The target is serine acetyltransferase from Curtobacterium.

Target sequence: MEIPAHVEIGSGLQVMHRGFGVVLHPRTVIGNNVTIYHGVTIGRGDVWVPEVASALGGFVIHDDAIICAGAKIICARGSLTIGEGAIVGANAVVTKSVPAGEIWAGCPARRIGTR

Starting antibody Fv, with VH and VL each numbered sequentially: VH: EVQLVESGGGLVQPGGSLRLSCAASGFTSKYPVIHWVRQAPGKGLEWVAYIYTYTGVTDYADSVKGRFTISADTSKNTAYLQMNSLRAEDTAVYYCSREDRTEYDPYGMQYWGQGTLVTVSS VL: DIQMTQSPSSLSASVGDRVTITCRASQAIYPFFAWYQQKPGKAPKLLIYAADNLQSGVPSRFSGSGSGTDFTLTISSLQPEDFATYYCQSNFDLPTFGQGTKVEIK

Predicted structure:
């Protein structure tokens, strides 16, 4: 599991399977009681741009969110938010913010329900 | 010595237009973010717009969306704020500011110009 | 949509006093946070970046702290040149300033 030193993390984070293959972007803020499974990537989509020049604002994973195994949360500009209590399904590719309480899955990820 | 100099402020009637310039000199960084920040008389600071000069990505405060356009000419080390459909509430000192990022470090607006006054009045 | 609330809106203090100013964000944003000083008729000046890092050239009597949503600027021994207005700012995504805190001589 690779977590940059200044990533803000709330209380009660659950990292499943010791976070094998988890990679977080430095501009990530994680709330309380978030669950992250193995193989999750949070990263920028503008990989050809130097990091210091990227227009990425950051990632917010709100309280009680669940990010299932192998999910890819990708943002090329601005911010991307995983809402309070939202669930990102296994191997989902999320490129847009997920509203609170919603369940998103697939590639590209789409709403499939509510929690 | 690094310097940011704003110009183009003045008196304009409601509905009018102005173009502000922010000329930079002495900087060695190639990928700045340029911001415009305004301050109405006796009021606090309000962020207006930014441009990521490497990518050309821009964004705006809701109060100015659709009326203001930020741009940059990197060959002249100058950023611009085109202000259209001006309103009385746009009256303020307009500062340009510069953010030079290091790789992952969160930063603030390290460099500021002196400001240029825009007065929107009939 | 991050809102920044500063407290207090103004304060009076004497030279040598310890001064604290607080700022609360509408959501967790640490460390994407900065403090600025502005004197009348002058441009703002960056004091603290990344919540607790002192900008080059800023006197060591200034310090910042914070976590999650709550941030504090401290001036350990107020000097005559420190009478100014202080602004907090979120720089997570779109910049958002607090309303300011005016520090006046008592």
């Amino acid at each position: 599991m690779e977590i940059p030193a200044h990533v803000e993390i709330g209380s009660g984070l659950q990292v499943m399977h010791r976070g094998f293959g988890v990679v977080l972007h430095p501009r990530t803020v994680i709330g309380n009681n978030v669950t992250i499974y193995h193989g999750v990537t949070i990263g920028r989509g503008d990989v050809w741009v130097p990091e210091v020049a990227s227009a990425l604002g950051g990632f917010v994973i709100h309280d009680d969110a669940i990010i299932c195994a192998g999910a890819k949360i990708i943002c090329a500009r601005g911010s991307l938010t995983i809402g309070e209590g939202a669930i990102v399904g296994a191997n989902a590719v999320v490129t847009k913010s997920v509203p609170a309480g919603e369940i998103w899955a697939g590639c590209p990820a789409r709403r499939i329900g509510t929690r | 010595e690094v310097q940011l100099v704003e110009s183009g402020g003045g008196l304009v009637q409601p509905g009018g237009s102005l173009r502000l310039s922010c000329a930079a000199s002495g900087f060695t960084s190639k990928y700045p973010v340029i911001h415009w920040v305004r301050q109405a008389p006796g009021k606090g600071l309000e962020w207006v717009a930014y441009i990521y000069t490497y990518t050309g990505v821009t964004d705006y405060a809701d109060s100015v969306k659709g009326r203001f356009t930020i741009s940059a000419d990197t060959s002249k080390n100058t950023a611009y704020l085109q202000m259209n459909s001006l309103r009385a509430e746009d009256t303020a000192v307009y500062y340009c500011s510069r953010e030079d990022r290091t790789e992952y470090d969160p930063y603030g607006m390290q460099y500021w110009g002196q400001g240029t006054l825009v007065t929107v009045s009939s | 949509d991050i809102q920044m609330t500063q407290s207090p809106s103004s304060l009076s203090a004497s030279v040598g006093d310890r001064v604290t100013i607080t700022c609360r964000a509408s959501q967790a944003i640490y460390p994407f946070f900065a403090w600025y000083q502005q004197k009348p008729g002058k441009a703002p000046k960056l004091l603290i970046y990344a919540a607790d890092n002192l900008q080059s050239g800023v006197p060591s009597r200034f310090s910042g702290s914070g976590s999650g949503t709550d941030f504090t600027l401290t001036i350990s021994s107020l000097q005559p040149e420190d009478f100014a207005t202080y602004y907090c700012q979120s720089n997570f995504d779109l910049p958002t300033f607090g309303q300011g805190t005016k520090v006046e001589i008592k």

All structures and binding changes here are computational predictions, and none has been confirmed by measurement.

Do VH Y52→S and VH T102→N make the starting design a better or a worse binder?

Result: A far worse one, by prediction. VH Y52 in CDR-H2 rests against target S54 and A55, while VH T102 in CDR-H3 only grazes target V52. The variant has no reliable pose. Serine cannot cover the same surface as a ring, which may explain the loss, though the edits are not tested apart. The starting design remains the current lead.

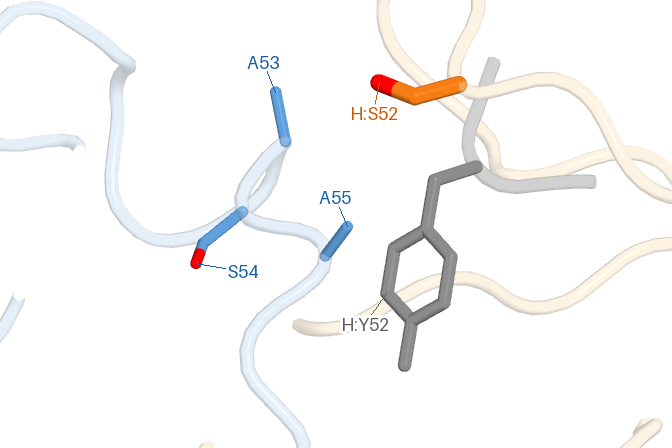
VH Y52→S near target A53, S54 and A55, with the old side chain gray, the new one orange and target residues blue. Dashes in these pictures mark polar contacts in a single prediction; the text follows the consensus of the predictions, so the two can differ.

Do VH T58→I and VL D93→N compromise recognition of the target?

Result: No, predicted recognition is about the same. The CDR-H2 edit loses the backbone hydrogen bond from VH T58 to target R77. In CDR-L3, VL N93 touches and hydrogen-bonds to target S79 just as aspartate does, suggesting that this contact needs no charge. Neither edit is kept.

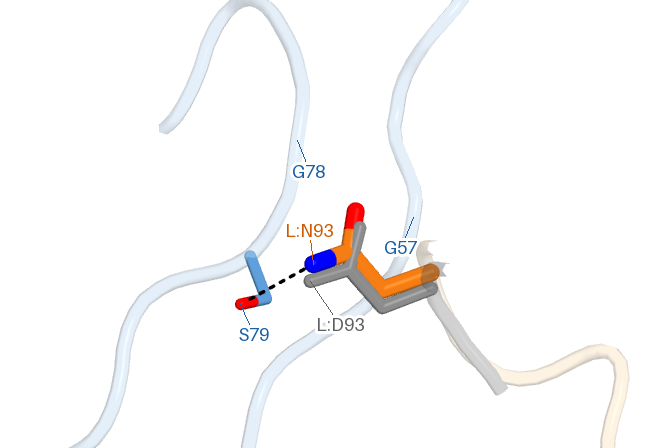
VL D93→N near target G57, G78 and S79.

What are VH E103→S and VH Y104→D likely to do to binding?

Result: Very little, according to the prediction. In CDR-H3, VH E103 lies against target E51, and VH Y104 against target H6 and P26. The serine only brushes target V52, and the aspartate trades the ring's contacts for a place beside target E51, a like charge. VH R101 gains contact with target V52. Gains and losses may cancel, and the current lead stays.

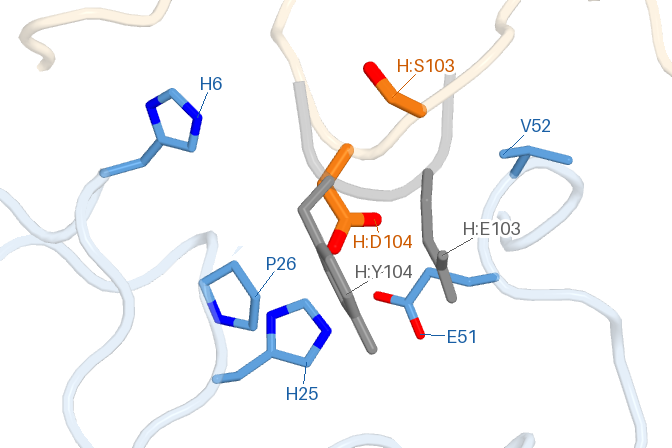
VH Y104→D and VH E103→S near target H6, H25, P26, E51 and V52.

Are VH Y31→F and VL A28→W bad news for binding?

Result: Neither good nor bad, as modelled. VH F31 in CDR-H1 keeps tyrosine's contact with target A53, so the hydroxyl seems dispensable. In CDR-L1, VL A28 hardly reaches target V29, whereas tryptophan lies against both V29 and E8 of the target. The added surface brings no clear benefit, and both edits are dropped.

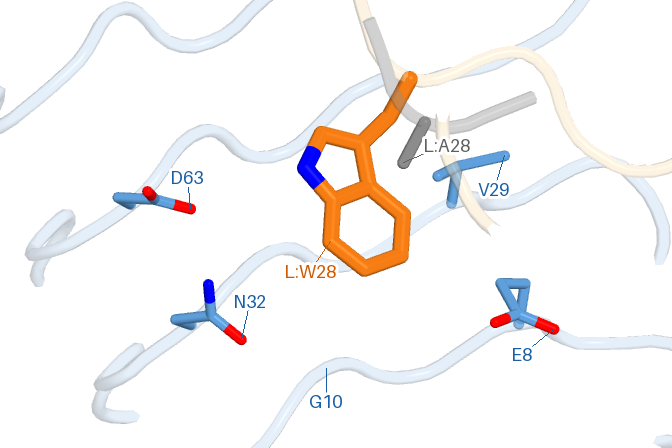
VL A28→W near target E8, G10, V29, N32 and D63.

What's the likely effect of VH Y31→L and VL Q27→Y?

Result: No real change in predicted binding. VH L31 gives up target A53 and only skims target V52. In CDR-L1, tyrosine turns the faint touch of VL Q27 on target V60 into packing against target V60 and H62. VH V57 also reaches target R77, and the VL F92 backbone hydrogen-bonds to target R27. These additions may merely offset the lost ring, and the current lead holds.

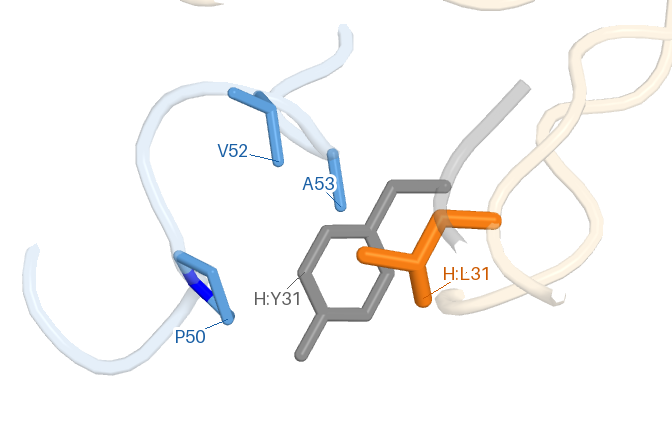
VH Y31→L near target P50, V52 and A53.

Would the variant with VH Y54→D and VL N91→K bind less well than the current lead?

Result: Yes, it is predicted to bind far less well. VH Y54 in CDR-H2 covers target V49, P50 and A53, while VL N91 in CDR-L3 has no lasting contact. No dependable pose emerges. A small, charged aspartate is plausibly a poor match for that nonpolar patch, although the lysine may contribute. Both edits are discarded.

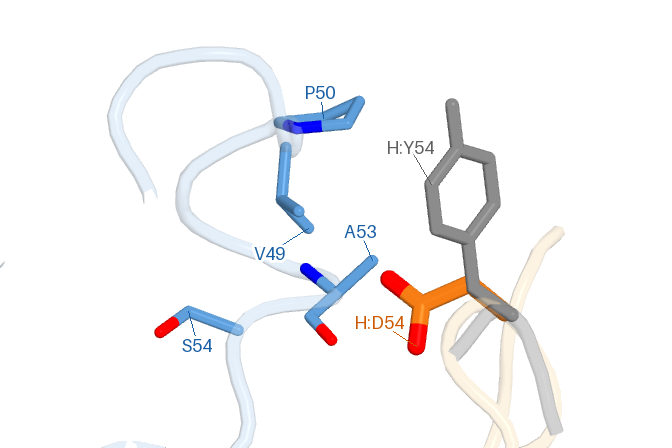
VH Y54→D, with the variant laid onto the earlier design's pose, near target V49, P50, A53 and S54.

Do VH R101→W and VL D93→N make a better or a worse binder?

Result: A much worse binder is predicted. VH R101 in CDR-H3 hydrogen-bonds to the backbone of target S54, despite sitting near the like charge of target R27, and VL D93 bonds to target S79. The variant's pose is too uncertain to read. Since VL D93→N was tolerated earlier, the likelier cause is tryptophan, which lacks arginine's flexible reach toward backbone oxygens. Neither edit is retained.

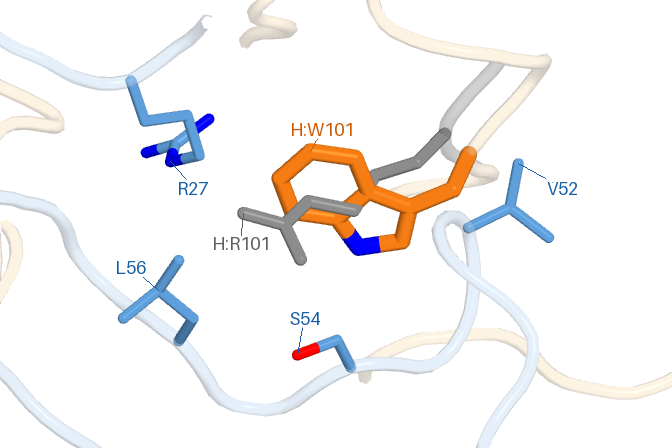
VH R101→W, with the variant laid onto the earlier design's pose, near target R27, V52, S54 and L56.

Do VH Y31→T and VH Y54→W compromise recognition?

Result: Yes, predicted recognition suffers. Both tyrosines touch target A53, and VH Y54 also meets target V49 and P50. Without a trustworthy new pose, the contacts cannot settle the cause. VH 31 has accepted other side chains, so tryptophan may be too bulky at VH 54, or threonine too small at VH 31. The current lead stands.

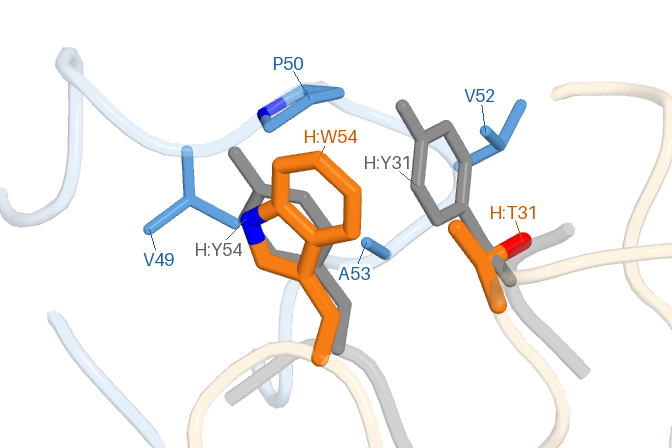
VH Y54→W and VH Y31→T near target V49, P50, V52 and A53.

What are VH Y31→F and VH T55→D likely to do to binding?

Result: They are predicted to diminish it. VH F31 again holds target A53, but aspartate loses the contact that VH T55 in CDR-H2 makes with target V49. VH E103 also leaves target E51, while VH R101 picks up target V52. As VH Y31→F was tolerated before, suspicion falls on placing a charge beside a nonpolar valine. The pair is set aside.

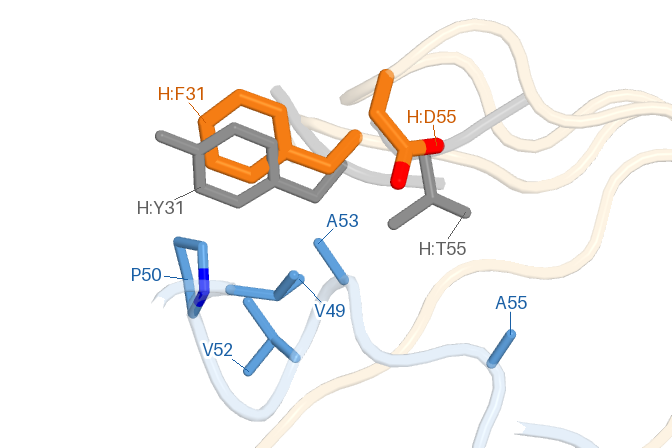
VH Y31→F and VH T55→D near target V49, P50, V52, A53 and A55.

Are VH Y52→R and VH E103→S bad news for binding?

Result: Yes, very bad news in the prediction. The edits replace side chains that meet target S54 and A55, and target E51, respectively, and no convincing pose remains. VH E103→S appeared earlier in a comparable variant, which points to VH 52. Arginine, like serine, may be unable to stand in for a ring there. The current lead is unchanged.

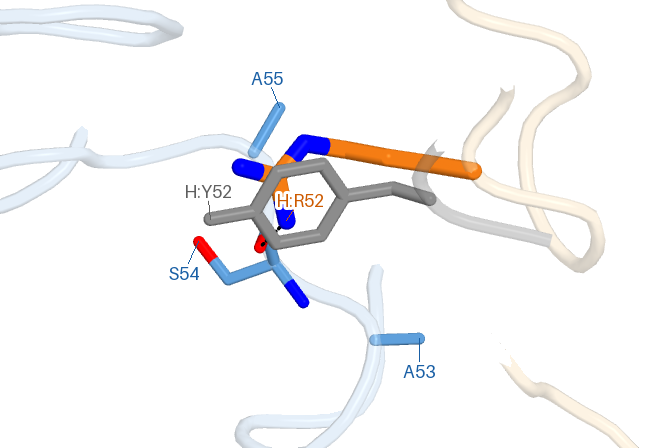
VH Y52→R near target A53, S54 and A55.

What's the likely effect of VH V57→Y and VL F92→N?

Result: A loss in predicted binding. In CDR-H2, VH 57 shifts from target A55 to R77, and VH T58 loses its bond to that arginine. In CDR-L3, VL F92 lies across target G58, F59 and V60, whereas asparagine instead hydrogen-bonds to target S79, including backbone to backbone. The new bonds may not repay the lost nonpolar packing, but either edit could be responsible. Neither is kept.

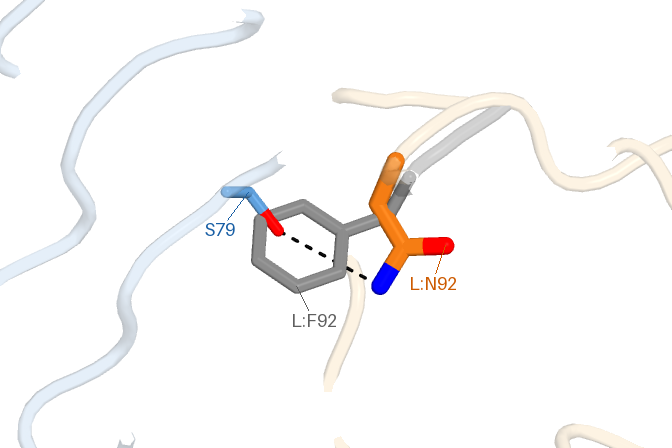
VL F92→N beside target S79, with the old binder laid onto the new pose.

Would the variant with VH Y52→F and VL N91→R bind less well than the current lead?

Result: No, about as well, by prediction. VH F52 preserves the contacts with target S54 and A55, supporting the idea that the ring matters more than the hydroxyl. VL 91, previously unengaged, gains a backbone hydrogen bond to target R27. VH V57 reaches target R77, but VL Y30 loses target E8. The current lead stays.

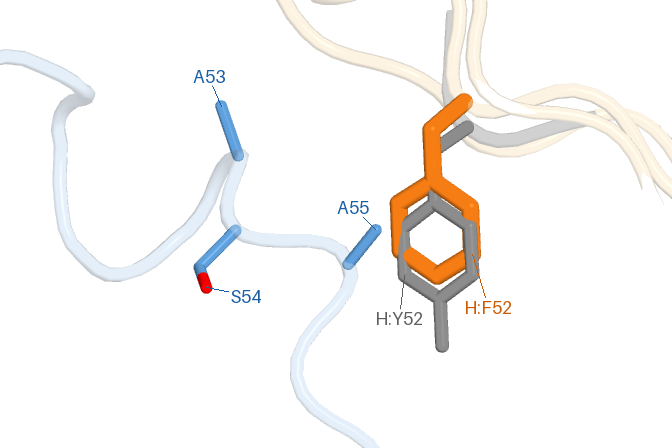
VH Y52→F near target A53, S54 and A55.

Do VL P31→K and VL A51→K make a better or a worse binder?

Result: A far better one is predicted. VL P31 in CDR-L1 scarcely meets target H6, and VL A51 in CDR-L2 makes no stable contact. Now VL K31 hydrogen-bonds to the backbones of target H6 and P26 and lies along target R27 and V29. Its own backbone bonds to target E8, perhaps using the amide hydrogen that proline lacks. VL K51 forms a salt bridge with that same glutamate.

Elsewhere, VH R101 adds packing on target V52 and S54 and a bond to the target E51 backbone, while VH T58 loses target R77. The lysines seem to complement the acid and backbone oxygens here, though their shares cannot be separated. This variant becomes the current lead.

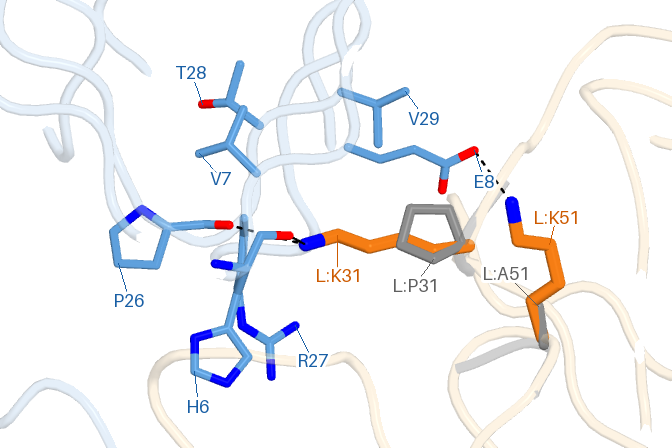
VL P31→K and VL A51→K, with the old binder laid onto the new pose, near target H6, V7, E8, P26, R27, T28 and V29.

Do VH E103→S and VL F92→L compromise recognition relative to the new lead?

Result: No, predicted recognition improves. VH 103 leaves the like-charged target E51 and makes a backbone hydrogen bond to target R27. VL F92, which in this lead touches target V60, S79 and T81, becomes a leucine that keeps V60 and S79. VH R101 loses its recent gains, but target R77 now packs against VH V57, bonds to the VH T58 backbone and forms a salt bridge with VH D59. Relieved repulsion and a slight repositioning may explain the benefit, with neither edit isolated. Both are carried forward.

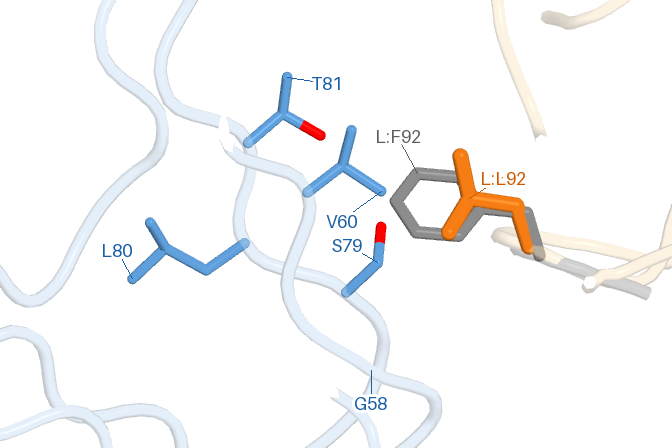
VL F92→L near target G58, V60, S79, L80 and T81.

The best design overall combines VL P31→K, VL A51→K, VL F92→L and VH E103→S. It has a confidently modelled interface and is predicted to bind far better than the start.

Final sequence: VH: EVQLVESGGGLVQPGGSLRLSCAASGFTSKYPVIHWVRQAPGKGLEWVAYIYTYTGVTDYADSVKGRFTISADTSKNTAYLQMNSLRAEDTAVYYCSREDRTSYDPYGMQYWGQGTLVTVSS VL: DIQMTQSPSSLSASVGDRVTITCRASQAIYKFFAWYQQKPGKAPKLLIYAKDNLQSGVPSRFSGSGSGTDFTLTISSLQPEDFATYYCQSNLDLPTFGQGTKVEIK

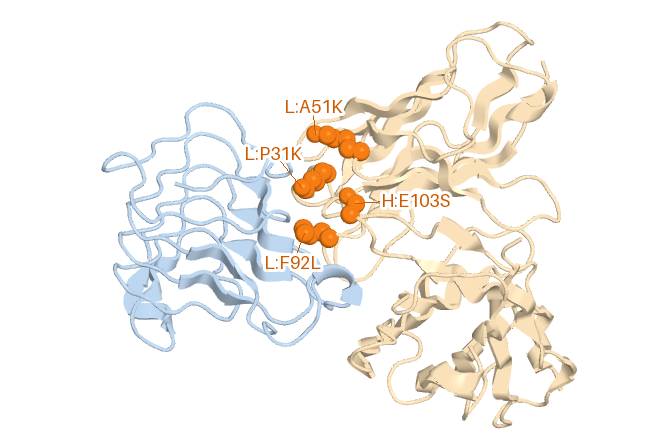
The whole final complex, with the target pale blue, the binder pale orange and side chains that differ from the start as orange spheres.

What does this target want from a binder?

The predictions favor paired lysines at VL 31 and VL 51, addressing target E8 and the nearby backbone. Along target V49 to A55, they favor an aromatic ring at VH 52, tyrosine at VH 54, threonine at VH 55 and arginine at VH 101 to reach the backbone. They also favor serine at VH 103 together with nonpolar leucine at VL 92 against target V60. VL 93 can offer target S79 either an acid or an amide, and VH D59 pairs with target R77.

Although the evidence comes from paired edits, the predictions argue against acids at VH 54 and VH 55, losing the VH 52 ring, tryptophan at VH 54 or VH 101, and asparagine at VL 92 alongside tyrosine at VH 57. Extra aromatic bulk at VL 27 or VL 28 adds contact without a clear predicted gain.